The target is the FKBP-type PPIase domain of trigger factor from Ehrlichia chaffeensis.

Target sequence: SDKLVIDYQNKIKGKILRGGSAKDFVLVLGKGVALREFEDQLIGMKVGESKTFPLTFPNDYGMVHLAGKTTDMSVTVKSVYVMKGM

Starting nanobody, numbered sequentially along the chain: QVQLVETGGGLVQPGGSLKLSCAASGSSFENLFMGWYRQAPGKQRELVATMSGFGYKKSEDSVKGRFTISRDNAKNTVYLQMNSLKPEDTAVYYCNAEDLEEDFEEYWGQGTQVTVSS

In silico complex, binder last:
Amino acid sequence: SDKLVIDYQNKIKGKILRGGSAKDFVLVLGKGVALREFEDQLIGMKVGESKTFPLTFPNDYGMVHLAGKTTDMSVTVKSVYVMKGM
Amino acid sequence: QVQLVETGGGLVQPGGSLKLSCAASGSSFENLFMGWYRQAPGKQRELVATMSGFGYKKSEDSVKGRFTISRDNAKNTVYLQMNSLKPEDTAVYYCNAEDLEEDFEEYWGQGTQVTVSS
């Protein structure tokens, strides 16, 4: 599984959603860390690249302040680690 | 080092509810992959539910619809809401964390007893 270090930020109508961002977040692809739809958007991104896309969180999402919302998700890839032997 | 402290266990009637809490310290909470496990007397420890720092969650089939894992990053705490409790849910419940920054280093709490009995 590939391991990424990312910054991400959720906005609604241009305003940063408190508790909806992180810096240097560790994402392990395929481990169930993030929504499949989120992981799919990161495919092919290079270190230093940023992308913004809409993301809709399920109504029963584990973070209450994101549950049921559609946000403008911005992500920056900081590092990519390929984990051999997996 | 990550330290995990579970609270909220106790004795409850069948059909009742409990909410377990697990407070984490010692690492960046958002990079902890959190889980709840349980171990009944004479049985192997079994996974109940997991939740990532991103908020993605899964529950095992045996508790799906009855137990809900949730997370409050501001309080560095993960929860297990247990509804419609049955005698077979009686077990010691353990909080587990995998530190994804540290090559999946695992940490366990000391556990909290849940007893479902009349």
């Amino acid at each position: 599984s590939d391991k990424l270090v990312i910054d991400y930020q959720n906005k609604i109508k241009g305003k940063i959603l408190r508790g909806g961002s992180a810096k240097d977040f560790v994402l392990v692809l395929g481990k169930g860390v993030a929504l499949r739809e989120f992981e799919d958007q990161l495919i092919g991104m290079k270190v230093g690249e940023s992308k913004t896309f809409p993301l809709t969180f399920p109504n029963d999402y584990g973070m209450v302040h994101l549950a049921g919302k559609t946000t403008d998700m911005s992500v920056t890839v900081k590092s990519v680690y390929v984990m051999k032997g997996m | 080092q990550v330290q995990l402290v579970e609270t909220g266990g106790g004795l409850v009637q069948p059909g009742g509810s409990l909410k377990l809490s697990c407070a984490a310290s010692g690492s960046s909470f958002e990079n902890l992959f959190m889980g709840w496990y349980r171990q009944a007397p004479g049985k192997q420890r079994e996974l109940v539910a997991t939740m990532s720092g991103f908020g993605y969650k899964k529950s095992e089939d045996s508790v799906k619809g009855r137990f809900t894992i949730s997370r409050d990053n501001a309080k560095n705490t993960v929860y297990l809401q247990m509804n419609s409790l049955k005698p077979e849910d009686t077990a010691v419940y353990y909080c587990n964390a995998e530190d994804l920054e540290e090559d999946f280093e695992e940490y366990w709490g000391q556990g909290t007893q849940v007893t479902v009995s009349s």

All structures here were generated by a model, and the effects on binding were predicted from them rather than measured.

## Step 1: E98Q

Binder E98, in CDR3, formed a salt bridge with target K31. E98Q was computed to be unfavorable, and the starting design remained the template. The complex could not be modelled with confidence, possibly because this design relied on the charge pairing that glutamine gives up.

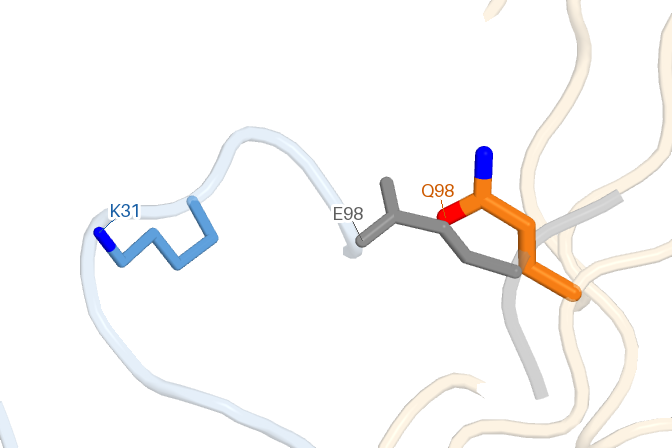
E98Q beside target K31, with the old side chain gray, the new one orange and target residues blue. Throughout, dashed lines are the polar contacts of just the one model drawn; the description keeps to bonds found in a majority of the models.

## Step 2: G55D

In CDR2, binder G55 made a backbone-to-backbone hydrogen bond with target G62. The aspartate variant ranked lower and was dropped. No reliable pose emerged; a carboxylate may be poorly suited to a spot so close to the target's backbone.

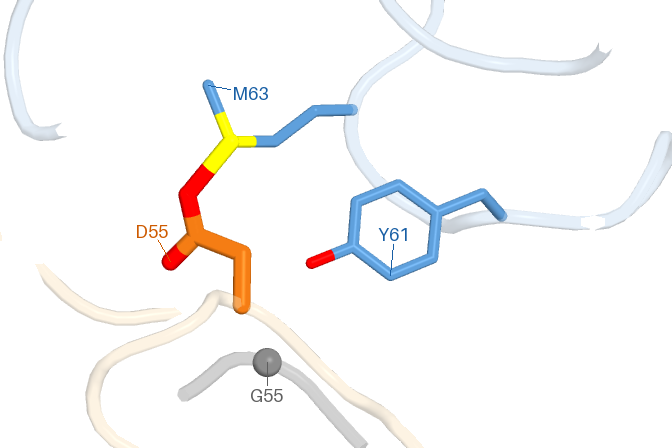
G55D with target Y61 and M63.

## Step 3: F104I

Binder F104, in CDR3, rested against target V28. F104I was predicted to be tolerated, without gain, so phenylalanine stayed. Isoleucine made no lasting contact, and binder E101 left target V26, but binder F33 and L100 picked up target V33 and V28, respectively. These shifts may have cancelled out.

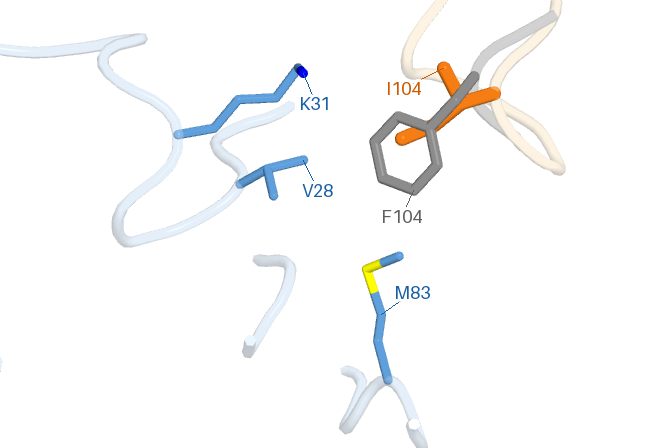
F104I with target V28, K31 and M83.

## Step 4: K57T

Binder K57, in CDR2, lay against target D60 and G62 and hydrogen-bonded to the D60 backbone. Threonine was predicted to diminish binding and was not kept. Its pose was uncertain, though a short, uncharged side chain would probably struggle to reach this acidic loop.

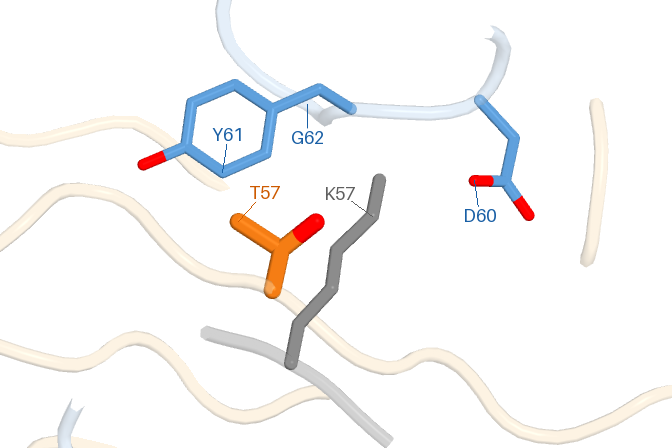
K57T near target D60, Y61 and G62.

## Step 5: E30I

The CDR1 residue E30 leaned on target F25. E30I was predicted to boost binding and entered the template. Isoleucine kept that contact, while binder E101 lost its hold on target V26. A hydrocarbon side chain likely suits the aromatic ring better than a carboxylate, which is costly to shield from water.

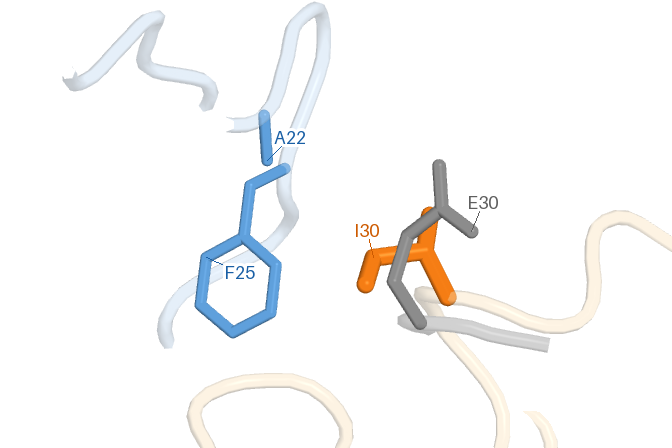
E30I with target A22 and F25.

## Step 6: M51S

Binder M51, in CDR2, packed against target G62. With serine the design ranked lower, so methionine was retained. S51 had no consistent contact with the target, presumably being too short to cover the backbone that the target glycine leaves exposed.

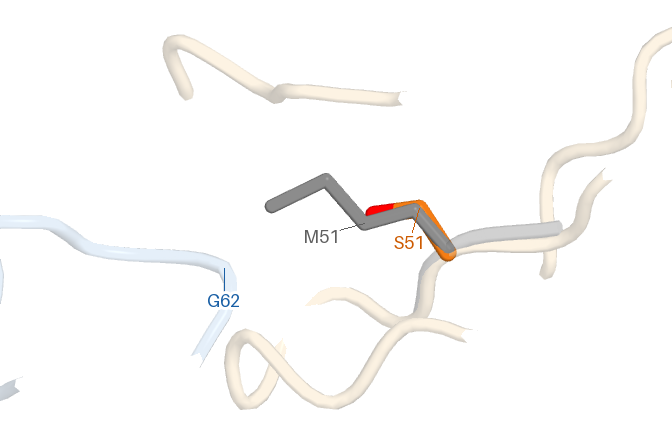
M51S beside target G62.

## Step 7: S52K

Binder S52, in CDR2, touched target V33 and hydrogen-bonded to its backbone. S52K was predicted to be severely damaging and was discarded. The model found no trustworthy arrangement of the complex. Lysine probably could not fit where the small hydroxyl had met the backbone.

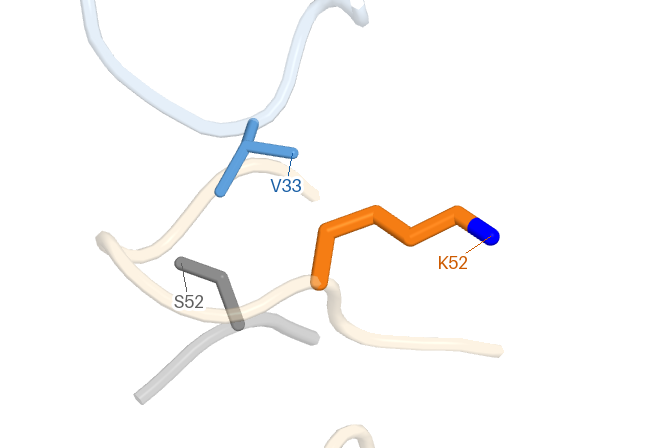
S52K beside target V33.

## Step 8: N31M

In CDR1, binder N31 hydrogen-bonded to the backbone of target D24 and V26 and lay against F25 and V26. Methionine ranked far lower and was rejected. No dependable pose was obtained. An amide can both donate and accept hydrogen bonds along a strand edge, and methionine likely left those backbone groups unsatisfied.

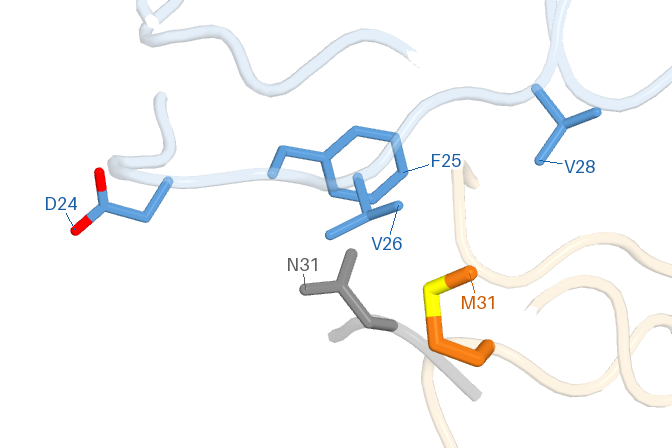
N31M with target D24, F25, V26 and V28.

## Step 9: S52R

Binder S52, with its packing and backbone hydrogen bond at target V33, was next changed to arginine. This was computed to be highly unfavorable, and serine stayed. As with lysine, the pose was unresolved, suggesting that the site cannot accommodate a long, positively charged side chain.

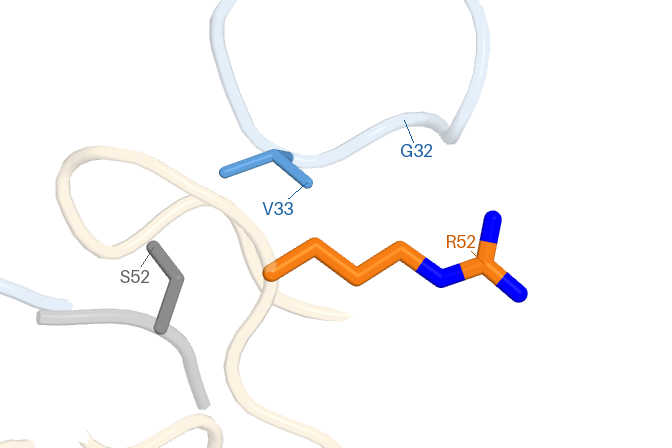
S52R with target G32 and V33.

## Step 10: F54M

Binder F54, in CDR2, sat among target Y8, F25, A34, F38, Y61 and M73, with its backbone hydrogen-bonded to Y61. F54M was predicted to be strongly advantageous and joined E30I in the template. Methionine kept the hydrogen bond and the packing on Y8, F25, A34 and F38, but not on Y61 or M73. Lost contacts do not explain a gain; perhaps the flexible chain fitted this hydrophobic pocket with less strain than a rigid ring.

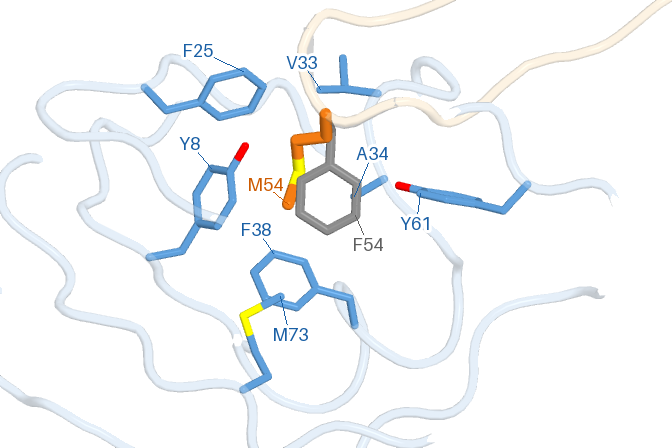
F54M among target Y8, F25, V33, A34, F38, Y61 and M73.

## Step 11: G55S

Binder G55, backbone-bonded to target G62, was replaced by serine. The variant ranked level with the template and was not adopted. S55 preserved the bond and packed on target G62 and M63, but binder M51 lost target G62, and binder Y56 lost a backbone hydrogen bond to target Y61. Unlike aspartate, a small neutral residue seemed to fit, though at its neighbors' expense.

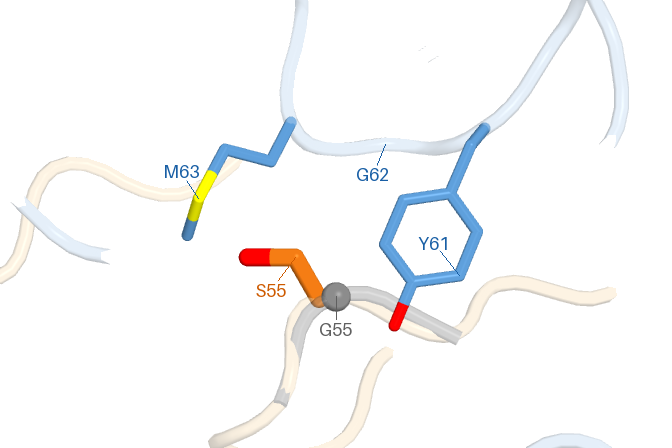
G55S with target Y61, G62 and M63.

## Step 12: E98Q

Binder E98, still salt-bridged to target K31, was changed to glutamine again, now on the E30I+F54M template. This time the mutation was predicted to be tolerated, though glutamate was kept. Q98 had no stable contact. Binder F33 and L100 both left target K31, and L100 moved from target V28 to V33. The improvements elsewhere may have made the salt bridge less necessary than in step 1.

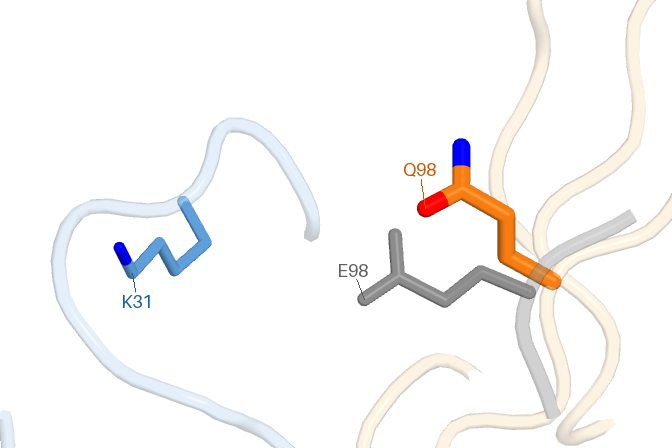
E98Q next to target K31.

## Step 13: E101D

Binder E101, in CDR3, only grazed target K3 and V26. E101D was computed to be neutral, leaving the template as it was. Aspartate packed on target V26, while binder K57 lost its hydrogen bond to the target D60 backbone, possibly an even trade.

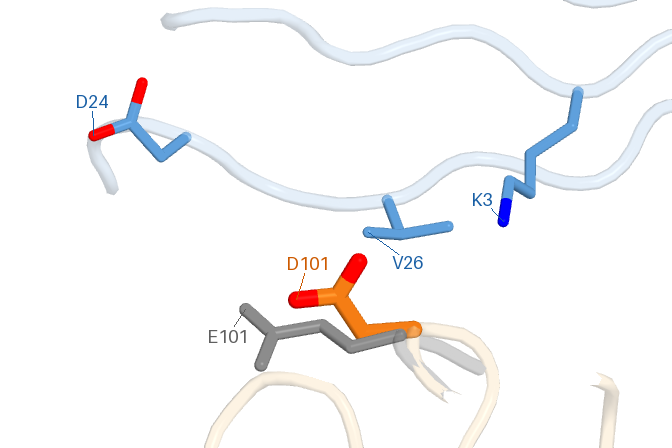
E101D with target K3, D24 and V26.

## Step 14: I30V

Binder I30 lay against target F25. Shortening it to valine made no appreciable difference to the ranking, and isoleucine stayed. V30 still reached the ring, so a compact branched side chain appeared sufficient.

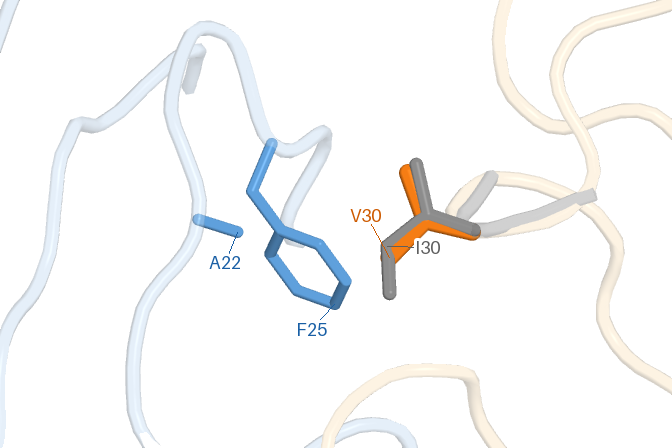
I30V with target A22 and F25.

## Step 15: E101Q

E101Q removed the charge from the binder residue that brushed target K3 and V26. Predicted binding was essentially unchanged, and the mutation was not carried forward. Glutamine was just as loosely engaged. Together with E101D, this suggested that neither charge nor exact length mattered much here.

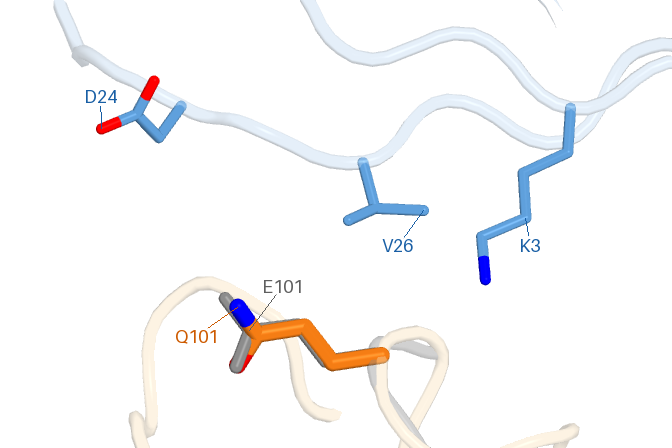
E101Q with target K3, D24 and V26.

## Step 16: G53A

Binder G53, in CDR2, was only in faint contact with target Y8, F25 and M63. G53A was predicted to diminish binding sharply and was dropped. Alanine made the same faint contacts, but binder N31 lost its hydrogen bond to the target D24 backbone. The methyl group may have crowded the loops or disfavored a backbone shape that glycine permits.

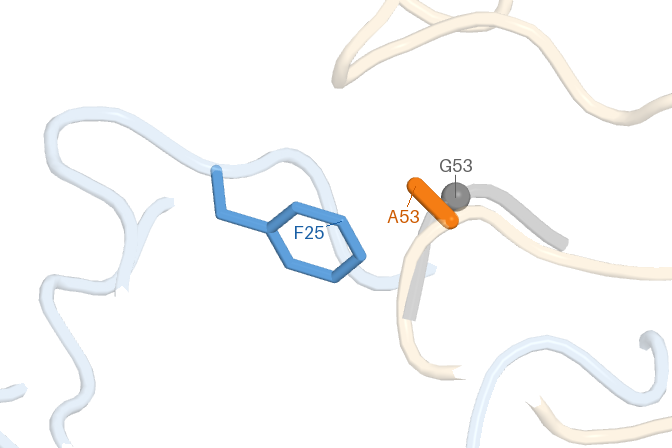
G53A beside target F25.

## Step 17: F104L

In this template, binder F104 touched target V28 and M83. F104L was computed to be favorable, and the template became E30I+F54M+F104L. Leucine packed on target K31 instead, probably along the hydrocarbon part of the lysine. Isoleucine had found no lasting contact in step 3, so branching shape may matter, although the templates differed.

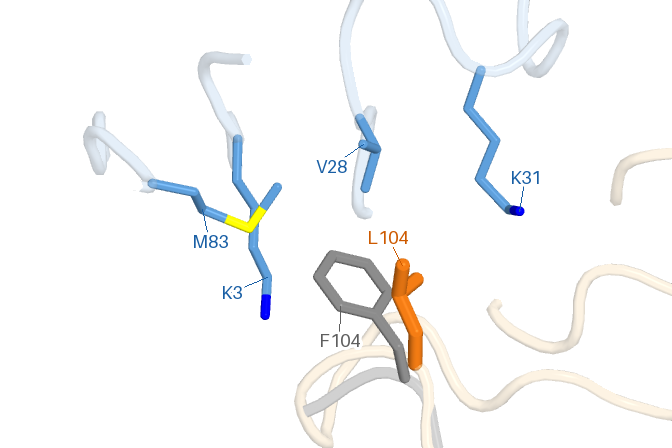
F104L with target K3, V28, K31 and M83.

## Step 18: L100I

Binder L100, in CDR3, packed on target V26 and K31 and hydrogen-bonded through its backbone to target K3. Its isomer isoleucine ranked much lower and was not kept. I100 added target V28 to its packing, but the K3 bond passed to binder E101, which also touched target V26. Binder N31 lost its bond to target D24 and its packing on F25, and binder Y56 left target V33. Branching nearer the backbone may have shifted CDR3 and unsettled the other loops.

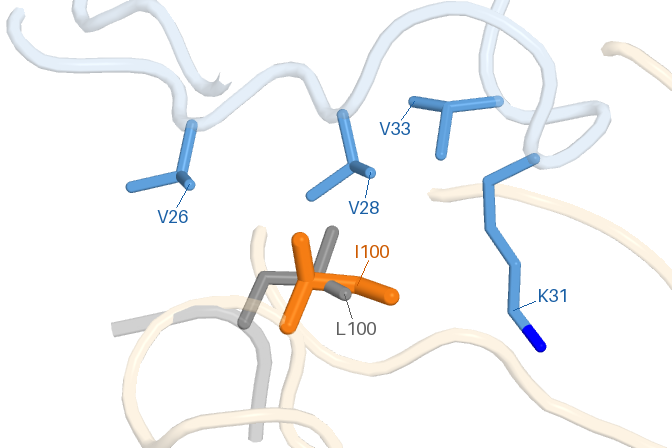
L100I with target V26, V28, K31 and V33.

## Step 19: I30F

Binder I30, resting on target F25, was enlarged to phenylalanine. The change was predicted to be damaging, so isoleucine remained. F30 reached target Y8 and A22 as well as F25, but binder N31 lost its packing on F25. The ring may have gained its contacts by displacing that neighbor.

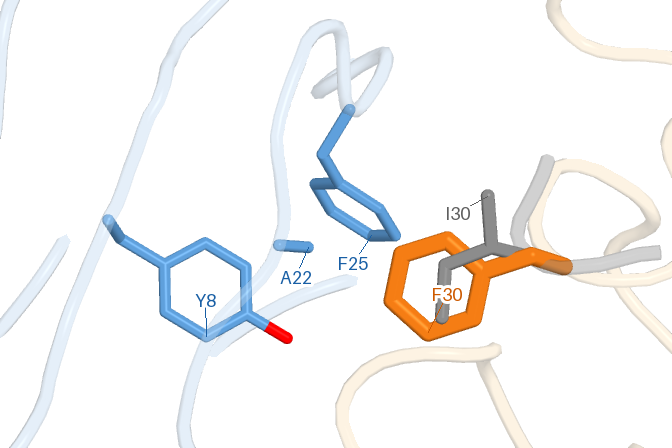
I30F with target Y8, A22 and F25.

## Final design

The best design carried E30I+F54M+F104L. It ranked far above the starting nanobody, and its interface was predicted with confidence.

Final sequence: QVQLVETGGGLVQPGGSLKLSCAASGSSFINLFMGWYRQAPGKQRELVATMSGMGYKKSEDSVKGRFTISRDNAKNTVYLQMNSLKPEDTAVYYCNAEDLEEDLEEYWGQGTQVTVSS

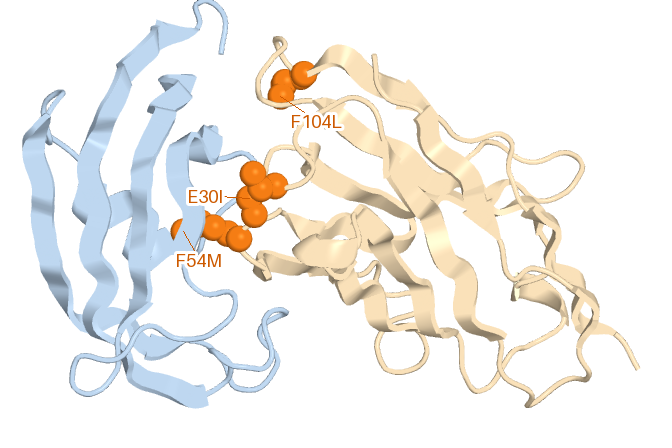
The final complex, with the target pale blue, the binder pale orange and the side chains that differ from the start as orange spheres.

## What the predictions favor

The predictions favored well-fitted, nonaromatic hydrophobic residues at several binder sites. Methionine at 54, in the pocket formed by target Y8, F25, A34 and F38, gave the largest gain. Position 30 preferred isoleucine or valine against target F25, and 104 did best with leucine against target K31. Phenylalanine ranked lower at each despite touching more of the target. Binder L100 and M51 were best left as they were.

Contacts with the target's backbone appeared to anchor the interface. They favored asparagine at binder 31 for target D24 and V26, serine at 52 for target V33, and glycine or serine at 55 for target G62. Binder 53 favored glycine, and 57 favored lysine over threonine, although its hydrogen bond was absent from the final model. Binder Y56 covered the target's G32–L35 loop but was never varied. The salt bridge from binder E98 to target K31 mattered more in the starting design than later, and 101 was permissive among the polar residues tried.

The changes predicted to cost most, and so to avoid, were long cationic side chains at binder 52, methionine in place of the amide at 31, even a methyl group at 53, and isoleucine at 100. Aspartate at 55 carried a smaller but clear penalty.